The target was a NifB/NifX family molybdenum-iron cluster-binding protein from Erysipelotrichaceae.

Target sequence: MRVAVPFENGRIFQHFGKTAAFLIADIEDHEAKHEQLRSTNGSGHGALSALLSEWGVDTVICGGIGQGAVNALSERGIKVVRGVDMDARMALSAFAKGALQDDPDASCHHHEHEGAHDCGSHSCTK

Starting antibody Fv, numbered sequentially along each chain: VH: QVQLQQSGSEMARPGASVKLPCKASGDNFTKDNIHWVKQRHGHGPEWIGNIYLRVNYINYAEKFKNKVTLTVDRSSRTVYMHLSRLTSEDSAVYYCTRAVNEYGMDYWGQGTSLTVSS VL: DILMTQTPLSLPVSLGDQASISCRSSQNLSLKGIDDLLEWYLQRPGQSPKLLIYKASNRASGVPDRFSGSGSGTDFTLKISRVEAEDLGIYYCFQSDFLHPTFGGGTKLEIK

Here is the predicted structure of the unmutated complex.
Amino acid sequence: MRVAVPFENGRIFQHFGKTAAFLIADIEDHEAKHEQLRSTNGSGHGALSALLSEWGVDTVICGGIGQGAVNALSERGIKVVRGVDMDARMALSAFAKGALQDDPDASCHHHEHEGAHDCGSHSCTK
Amino acid sequence: QVQLQQSGSEMARPGASVKLPCKASGDNFTKDNIHWVKQRHGHGPEWIGNIYLRVNYINYAEKFKNKVTLTVDRSSRTVYMHLSRLTSEDSAVYYCTRAVNEYGMDYWGQGTSLTVSS
Amino acid sequence: DILMTQTPLSLPVSLGDQASISCRSSQNLSLKGIDDLLEWYLQRPGQSPKLLIYKASNRASGVPDRFSGSGSGTDFTLKISRVEAEDLGIYYCFQSDFLHPTFGGGTKLEIK
Repeated sequence: MRVAVPFENGRIFQHFGKTAAFLIADIEDHEAKHEQLRSTNGSGHGALSALLSEWGVDTVICGGIGQGAVNALSERGIKVVRGVDMDARMALSAFAKGALQDDPDASCHHHEHEGAHDCGSHSCTK
Repeated sequence: QVQLQQSGSEMARPGASVKLPCKASGDNFTKDNIHWVKQRHGHGPEWIGNIYLRVNYINYAEKFKNKVTLTVDRSSRTVYMHLSRLTSEDSAVYYCTRAVNEYGMDYWGQGTSLTVSS
Repeated sequence: DILMTQTPLSLPVSLGDQASISCRSSQNLSLKGIDDLLEWYLQRPGQSPKLLIYKASNRASGVPDRFSGSGSGTDFTLKISRVEAEDLGIYYCFQSDFLHPTFGGGTKLEIK
């Protein structure tokens, strides 16, 4: 199984559509192995699902992600674990051990305190 | 048009520390992946570490993680390699290089020759 | 870390000979849907290394077509169809598929 994490400054980058690089690992024997950092190479934001599919990614661990991106990943058979805000390598380890939980509403919850104006579309499902 | 400017020679005593600059010129500094390479006279190159500037991430080879610290001054477009607790085994040429994604280390600085002697 | 093993350590040639240099990785470099990030460098005496080949088989800008790279996974080869004097030096393979890139030990191409 191959897992990808939006990556910046050692942490999960919280805006999937603007990801500049992914940390990628293979999950073998409940461990994350052969970690690689791969640039999106300035590709357009709409191309990320295709890029991850070309890389053979099976699962994305992310923070916030729009429904359009979730749908694009799903069409390519890529699973999503949402609402994760932590050290990226720790997230890979937790996922490999089966300890990481998906949160479909994470991006909406992140915007409650700062500005409802940016989350007015309610792209997150309730 | 991209150039990586390094100092030509550095001298230091055992036990001291040194800070080696790598100044980038040209466009797209923040998109660069800057690598550092050690080469002792008569030996092959060894990868030390890199800075992924766009995502603010620094990575070190295990052999060098307790010897080397990489830092960046974005305003001067300069990457620094700090070497601590110098010994004669640290005497080498140190290159900084630039890589753009999957296209390899296409540009190399001229190298800094570090001599550590009493 | 990934060990990159080059053979031979020294390759004596006459000018105009064909030359072949091997590089083997301790682990499979292949990433599904992406070329192996295996590179070849030439270091001439007194110079810094120069990129010849990237992604196992692509010549860098300005590299003559007598240089060709091939292979995938664990086994890679650099071939020089007709060795010229400027080709003499030490050749290094380098992998950047993994978080900690590594160089091979080198192959010296020299006149017999």

All structures and binding outcomes here were computed, and none was measured in an assay.

The first candidate replaced N with F at heavy position 59, which the model said weakened the interface. This CDR-H2 asparagine had made no steady contact with the target, and the variant could not be placed with confidence, so the contacts left the loss unexplained. The starting design remained the running best.

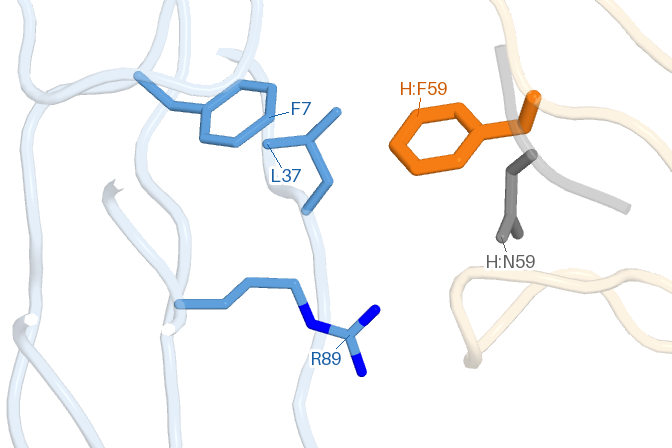
Heavy N to F at position 59, with the old side chain gray, the new one orange, and target F7, L37 and R89 blue. In every panel, a dashed line is a polar contact in that particular model; the description keeps to bonds found in a majority of the models.

With N to T at heavy position 101 and L to D at light position 37, the binder was expected to bind far worse. Heavy N101, in CDR-H3, had grazed target S39 and N41, while light L37, in CDR-L1, had rested against target R38. An aspartate might seem a natural partner for that arginine, but no reliable pose emerged. Neither replacement could be blamed alone, and both were dropped.

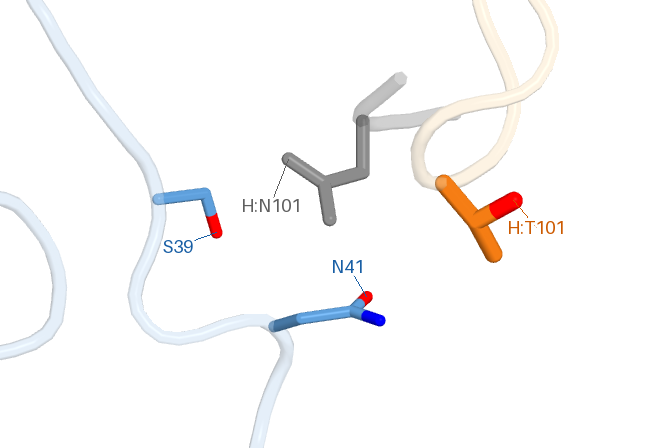
Heavy N to T at position 101, overlaid on the earlier pose with target S39 and N41.

With Y to R at heavy position 52, the binder appeared in the prediction to bind much less tightly. The CDR-H2 tyrosine had lain against target L37, a hydrophobic strand residue. The arginine variant had no dependable placement, plausibly because a flexible, charged side chain made a poor cover for leucine. Tyrosine stayed.

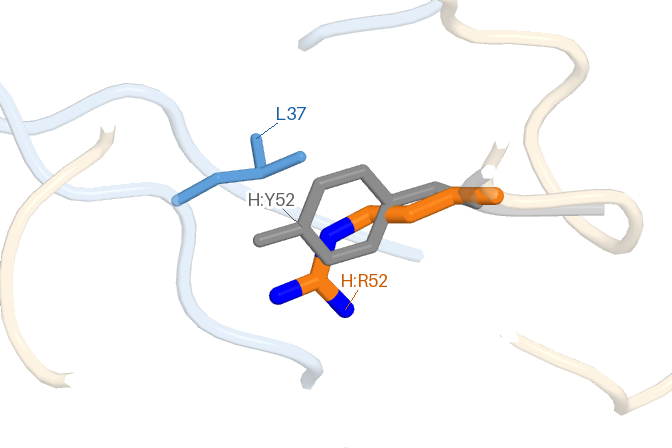
Heavy Y to R at position 52, beside target L37.

The candidate carrying K to Q at light position 32 and I to Y at light position 34 was predicted to bind far less tightly than the running best. In CDR-L1, K32 had brushed target R2, E54 and W55, and I34 had leaned on the helical W55. The variant's pose was uncertain. A lost charge or an oversized ring could have been responsible, and the pair was discarded.

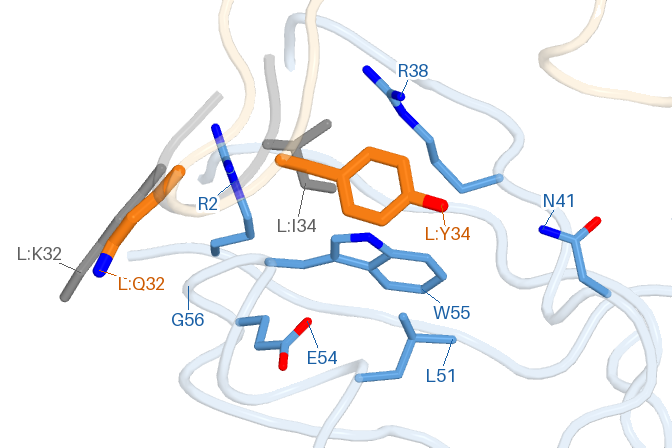
Light K to Q at position 32 and I to Y at position 34, with target residues including R2, E54 and W55.

Next came L to S at light position 31 and I to L at light position 34, which the model said strengthened the interface. Light L31 had simply packed against target R2, whereas serine formed a hydrogen bond with it. Light L34 kept the contact with target W55 and also reached R2 and R38. Elsewhere, heavy N101 settled against target S39, and heavy E102 traded its salt bridge with target R38 for packing and a hydrogen bond to the S39 backbone. Light Q27 lost its hydrogen bond to target H34. A small polar group and a differently branched hydrophobe apparently suited this surface, though their contributions could not be separated. This candidate became the running best.

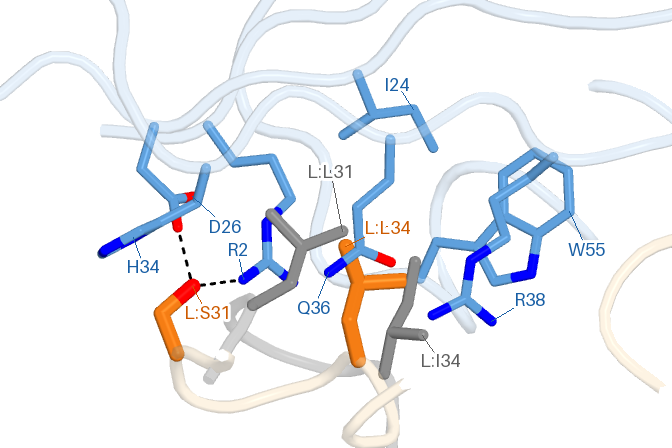
Light L to S at position 31 and I to L at position 34, with the old binder overlaid on the new pose near target R2, R38 and W55.

Once Y to W was made at heavy position 52, the binder was expected to bind better. Tyrosine had covered only target L37, while tryptophan spanned A21, L37 and S39. Heavy Y57 also met target L37 and light L99 met target Q36, although light S31 lost its hydrogen bond. Taken with the arginine result, this suggested that the strand surface rewarded a broad aromatic face. Tryptophan was carried forward.

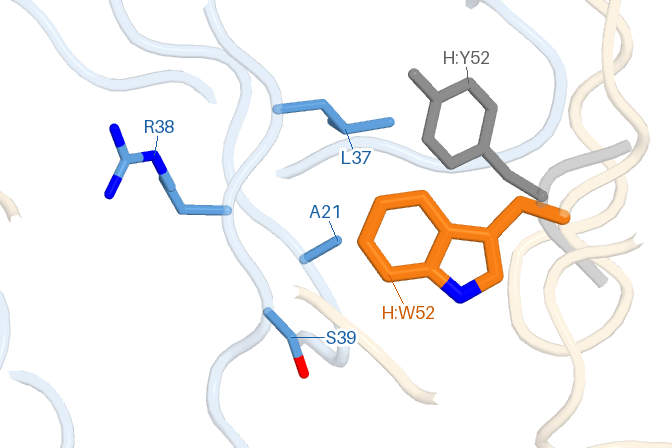
Heavy Y to W at position 52, with target A21, L37, R38 and S39.

With V to I at heavy position 55 and D to S at light position 97, the modelled binder appeared to bind more tightly. Heavy V55 had touched target E8 and A20. Isoleucine, one carbon larger, contacted F7, E8, A21 and L37 and preserved the backbone-to-backbone hydrogen bond with target N9. In CDR-L3, light D97 gave up a hydrogen bond to target H34 and a salt bridge with R38, and serine only skimmed Q36 and R38. Meanwhile heavy E102 regained its salt bridge with target R38, light S31 recovered its bond to target R2, and light F98 reached target Q36. Fuller hydrophobic packing may have driven the gain, but neither replacement was tested alone. Both entered the running best.

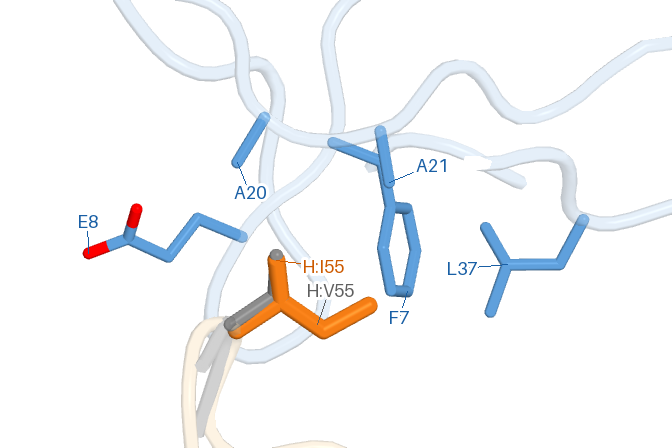
Heavy V to I at position 55, among target F7, E8, A20, A21 and L37.

The candidate with Y to W at heavy position 57 and G to F at light position 33 was predicted to bind much less tightly than the running best. Heavy Y57 had packed against target F7 and L37, and light G33 had lain at the fringe of target E54 and W55. No convincing complex was found. Either larger ring might have crowded the interface, or the light loop might have needed glycine's flexibility. Neither was kept.

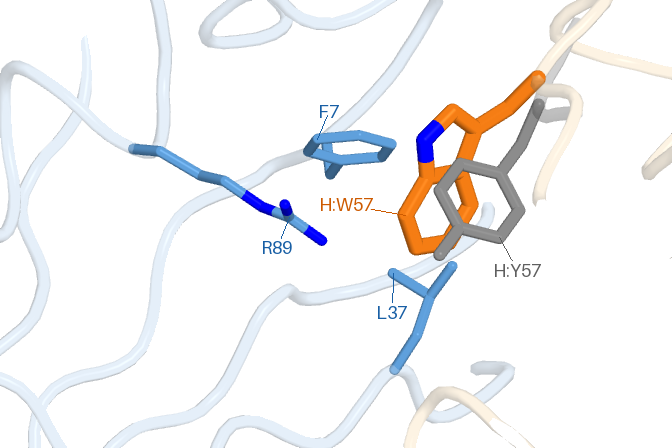
Heavy Y to W at position 57, overlaid on the earlier pose with target F7, L37 and R89.

For N to I at heavy position 56 with L to D at light position 99, the model reported a greatly weakened interface. Heavy N56 had packed against target N9 and hydrogen bonded to it, and light L99 had rested on target E35 and Q36. The variant could not be positioned reliably. Isoleucine lacked a side-chain hydrogen-bonding group, and aspartate would have brought negative charge near E35, so either could have hurt. Both were set aside.

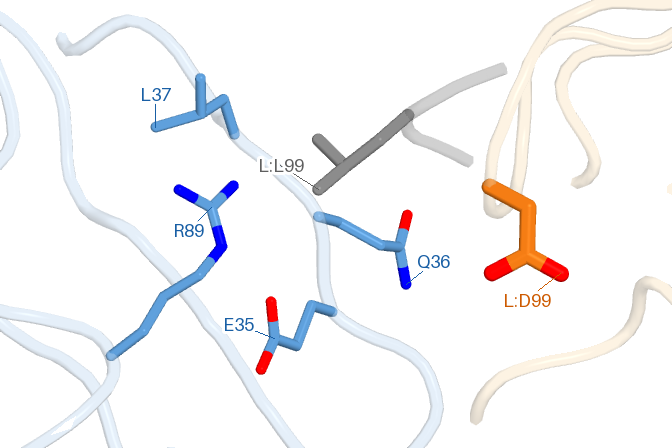
Light L to D at position 99, with target E35, Q36, L37 and R89.

If F to N was made at light position 98, the prediction was for far worse binding. The phenyl ring had lain across target H34 and Q36, and without it the pose became uncertain. A small polar amide probably could not replace that flat packing surface. Phenylalanine was retained.

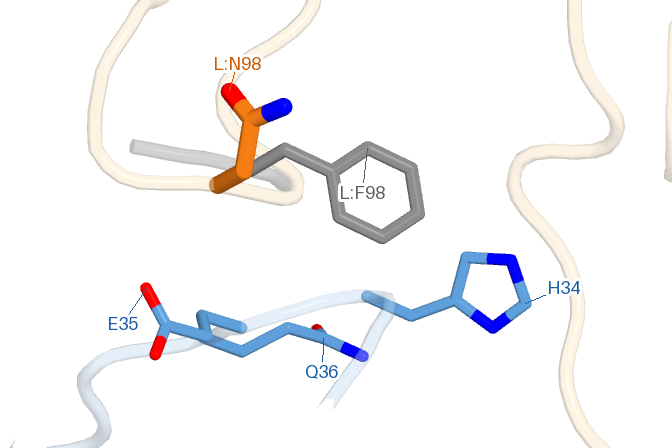
Light F to N at position 98, overlaid on the earlier pose with target H34, E35 and Q36.

With S to R at light position 97, the computed binder appeared to bind less tightly. Serine had made only glancing contact. Arginine packed against target Q36 but put its positive charge close to target R38, and light F98 lost its own contact with Q36. Repulsion and displacement of that neighbor were likely costs, and serine stayed.

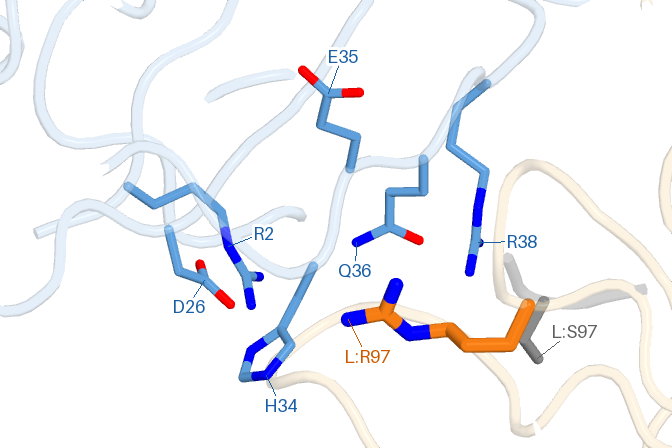
Light S to R at position 97, with target residues including Q36 and R38.

The candidate combining I to M at heavy position 55 and F to Y at light position 98 was predicted to bind far less tightly than the running best. Methionine kept the backbone bond to target N9 and the contacts with E8 and A21, but lost F7 and L37. Tyrosine touched the same target residues as phenylalanine. Heavy W52, heavy Y57 and light L99 lost contact with target S39, L37 and Q36 respectively, while Y57 picked up target G10 and L99 target L23. The pattern hinted at looser hydrophobic packing around heavy 55, without clearing the tyrosine of blame. The pair was dropped.

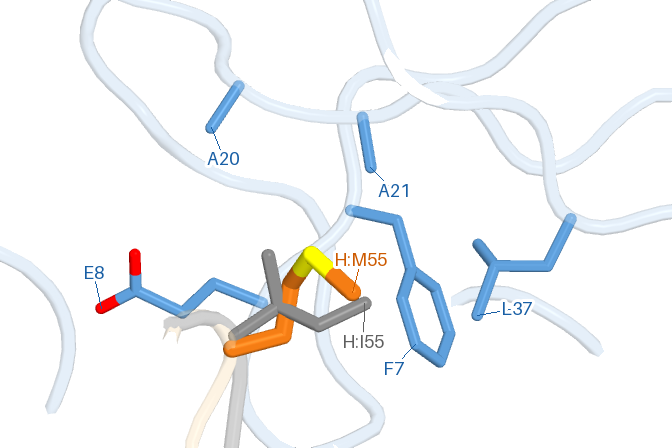
Heavy I to M at position 55, with target F7, E8, A20, A21 and L37.

Replacing N with I at heavy position 28, the model said, strengthened the interface. Neither residue made steady contact with the target from this CDR-H1 position. Heavy E102 again exchanged its salt bridge with target R38 for packing and a hydrogen bond to the S39 backbone, but that distant shift did not clearly explain the gain. The candidate became the running best.

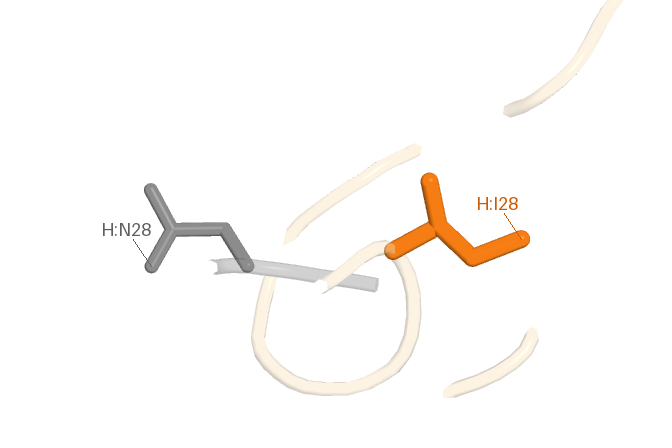
Heavy N to I at position 28, with the old binder overlaid on the new pose and no target residue near enough to draw.

With E to D at heavy position 102, the binder was expected to bind about equally well. The shorter acid still packed against target R38 and bonded to the S39 backbone, although its packing on S39 disappeared, as did the contact of heavy W52 with target A21. Either length evidently served, and glutamate stayed.

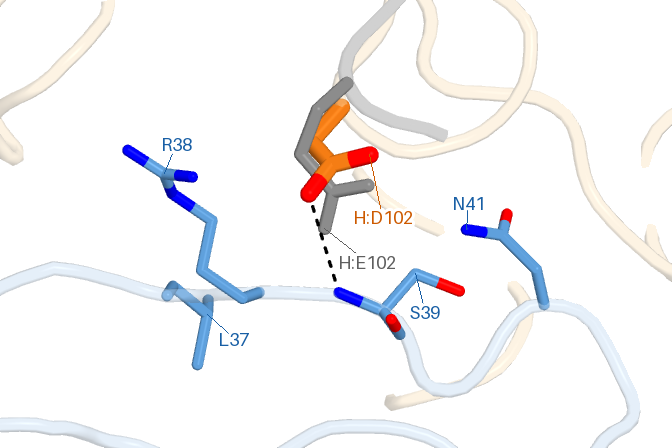
Heavy E to D at position 102, with target L37, R38, S39 and N41.

With L to N at light position 37, the modelled binder appeared to bind about as tightly. Asparagine only grazed target R38, where leucine had packed. Heavy Y103 gained a hydrogen bond to target N41 and light L99 reached target L37, but light K55 came near the like-charged target R38 and heavy W52 lost target A21. These shifts may have balanced out. Leucine was kept, though it seemed dispensable.

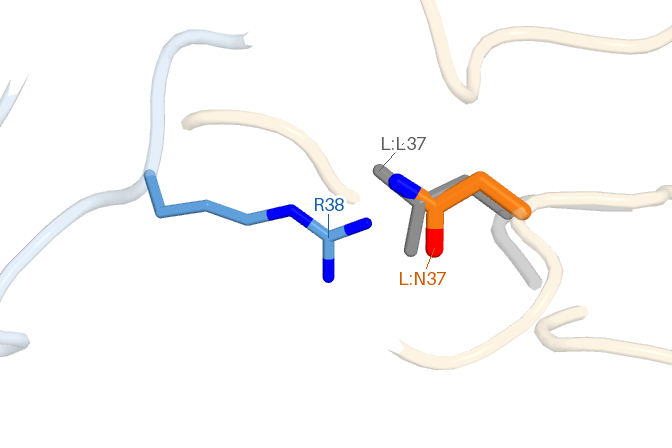
Light L to N at position 37, beside target R38.

The candidate with R to N at heavy position 54 and G to L at light position 33 was predicted to bind far less tightly than the running best. Heavy R54 had formed a salt bridge with target E8 and packed against A20, both loop residues that asparagine scarcely reached. Light L33 gained packing on target W55 and light S31 bonded to target D26, while heavy W52 lost target A21 and light L99 lost target Q36. The missing salt bridge was a plausible cause, though this was also the second unfavorable pair to remove light G33. Neither replacement was adopted.

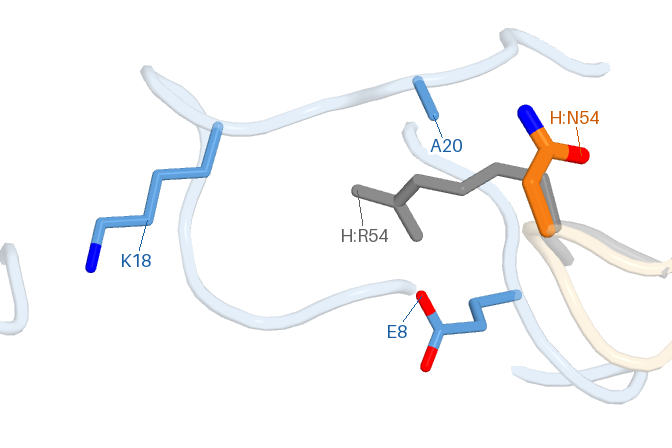
Heavy R to N at position 54, with target E8, K18 and A20.

The best design overall carried heavy I28, W52 and I55 with light S31, L34 and S97. It had a confidently modelled interface and was predicted to bind far better than the starting design.

Final sequence: VH: QVQLQQSGSEMARPGASVKLPCKASGDIFTKDNIHWVKQRHGHGPEWIGNIWLRINYINYAEKFKNKVTLTVDRSSRTVYMHLSRLTSEDSAVYYCTRAVNEYGMDYWGQGTSLTVSS VL: DILMTQTPLSLPVSLGDQASISCRSSQNLSSKGLDDLLEWYLQRPGQSPKLLIYKASNRASGVPDRFSGSGSGTDFTLKISRVEAEDLGIYYCFQSSFLHPTFGGGTKLEIK

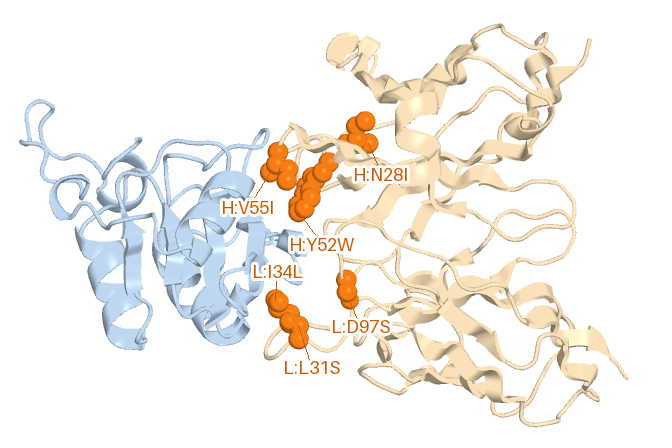
The final complex, with the target pale blue, the binder pale orange, and side chains that differ from the start as orange spheres.

The predictions favored hydrophobic cover over target F7, A21 and L37, supplied by a broad aromatic at heavy 52, isoleucine at heavy 55 and tyrosine at heavy 57. Beside that patch, the favored design paired heavy R54 with target E8 and held target N9 through the heavy 55 backbone and heavy N56. Along target R38, S39 and N41, it used polar heavy N101 and an acid of either length at heavy 102. From the light chain, the predictions favored an aromatic at 98 over target H34 and Q36, leucine at 99 against target E35 and Q36, and serine at 31 near target R2 together with leucine at 34 against target I24, R38 and W55. Heavy I28 helped for reasons the contacts did not reveal.

The clearest things to avoid were arginine at heavy 52, arginine at light 97 near target R38, asparagine at light 98 and phenylalanine at heavy 59. Bulk at light 33 and acids at light 37 or 99 were also suspect, but each was tried only alongside another replacement.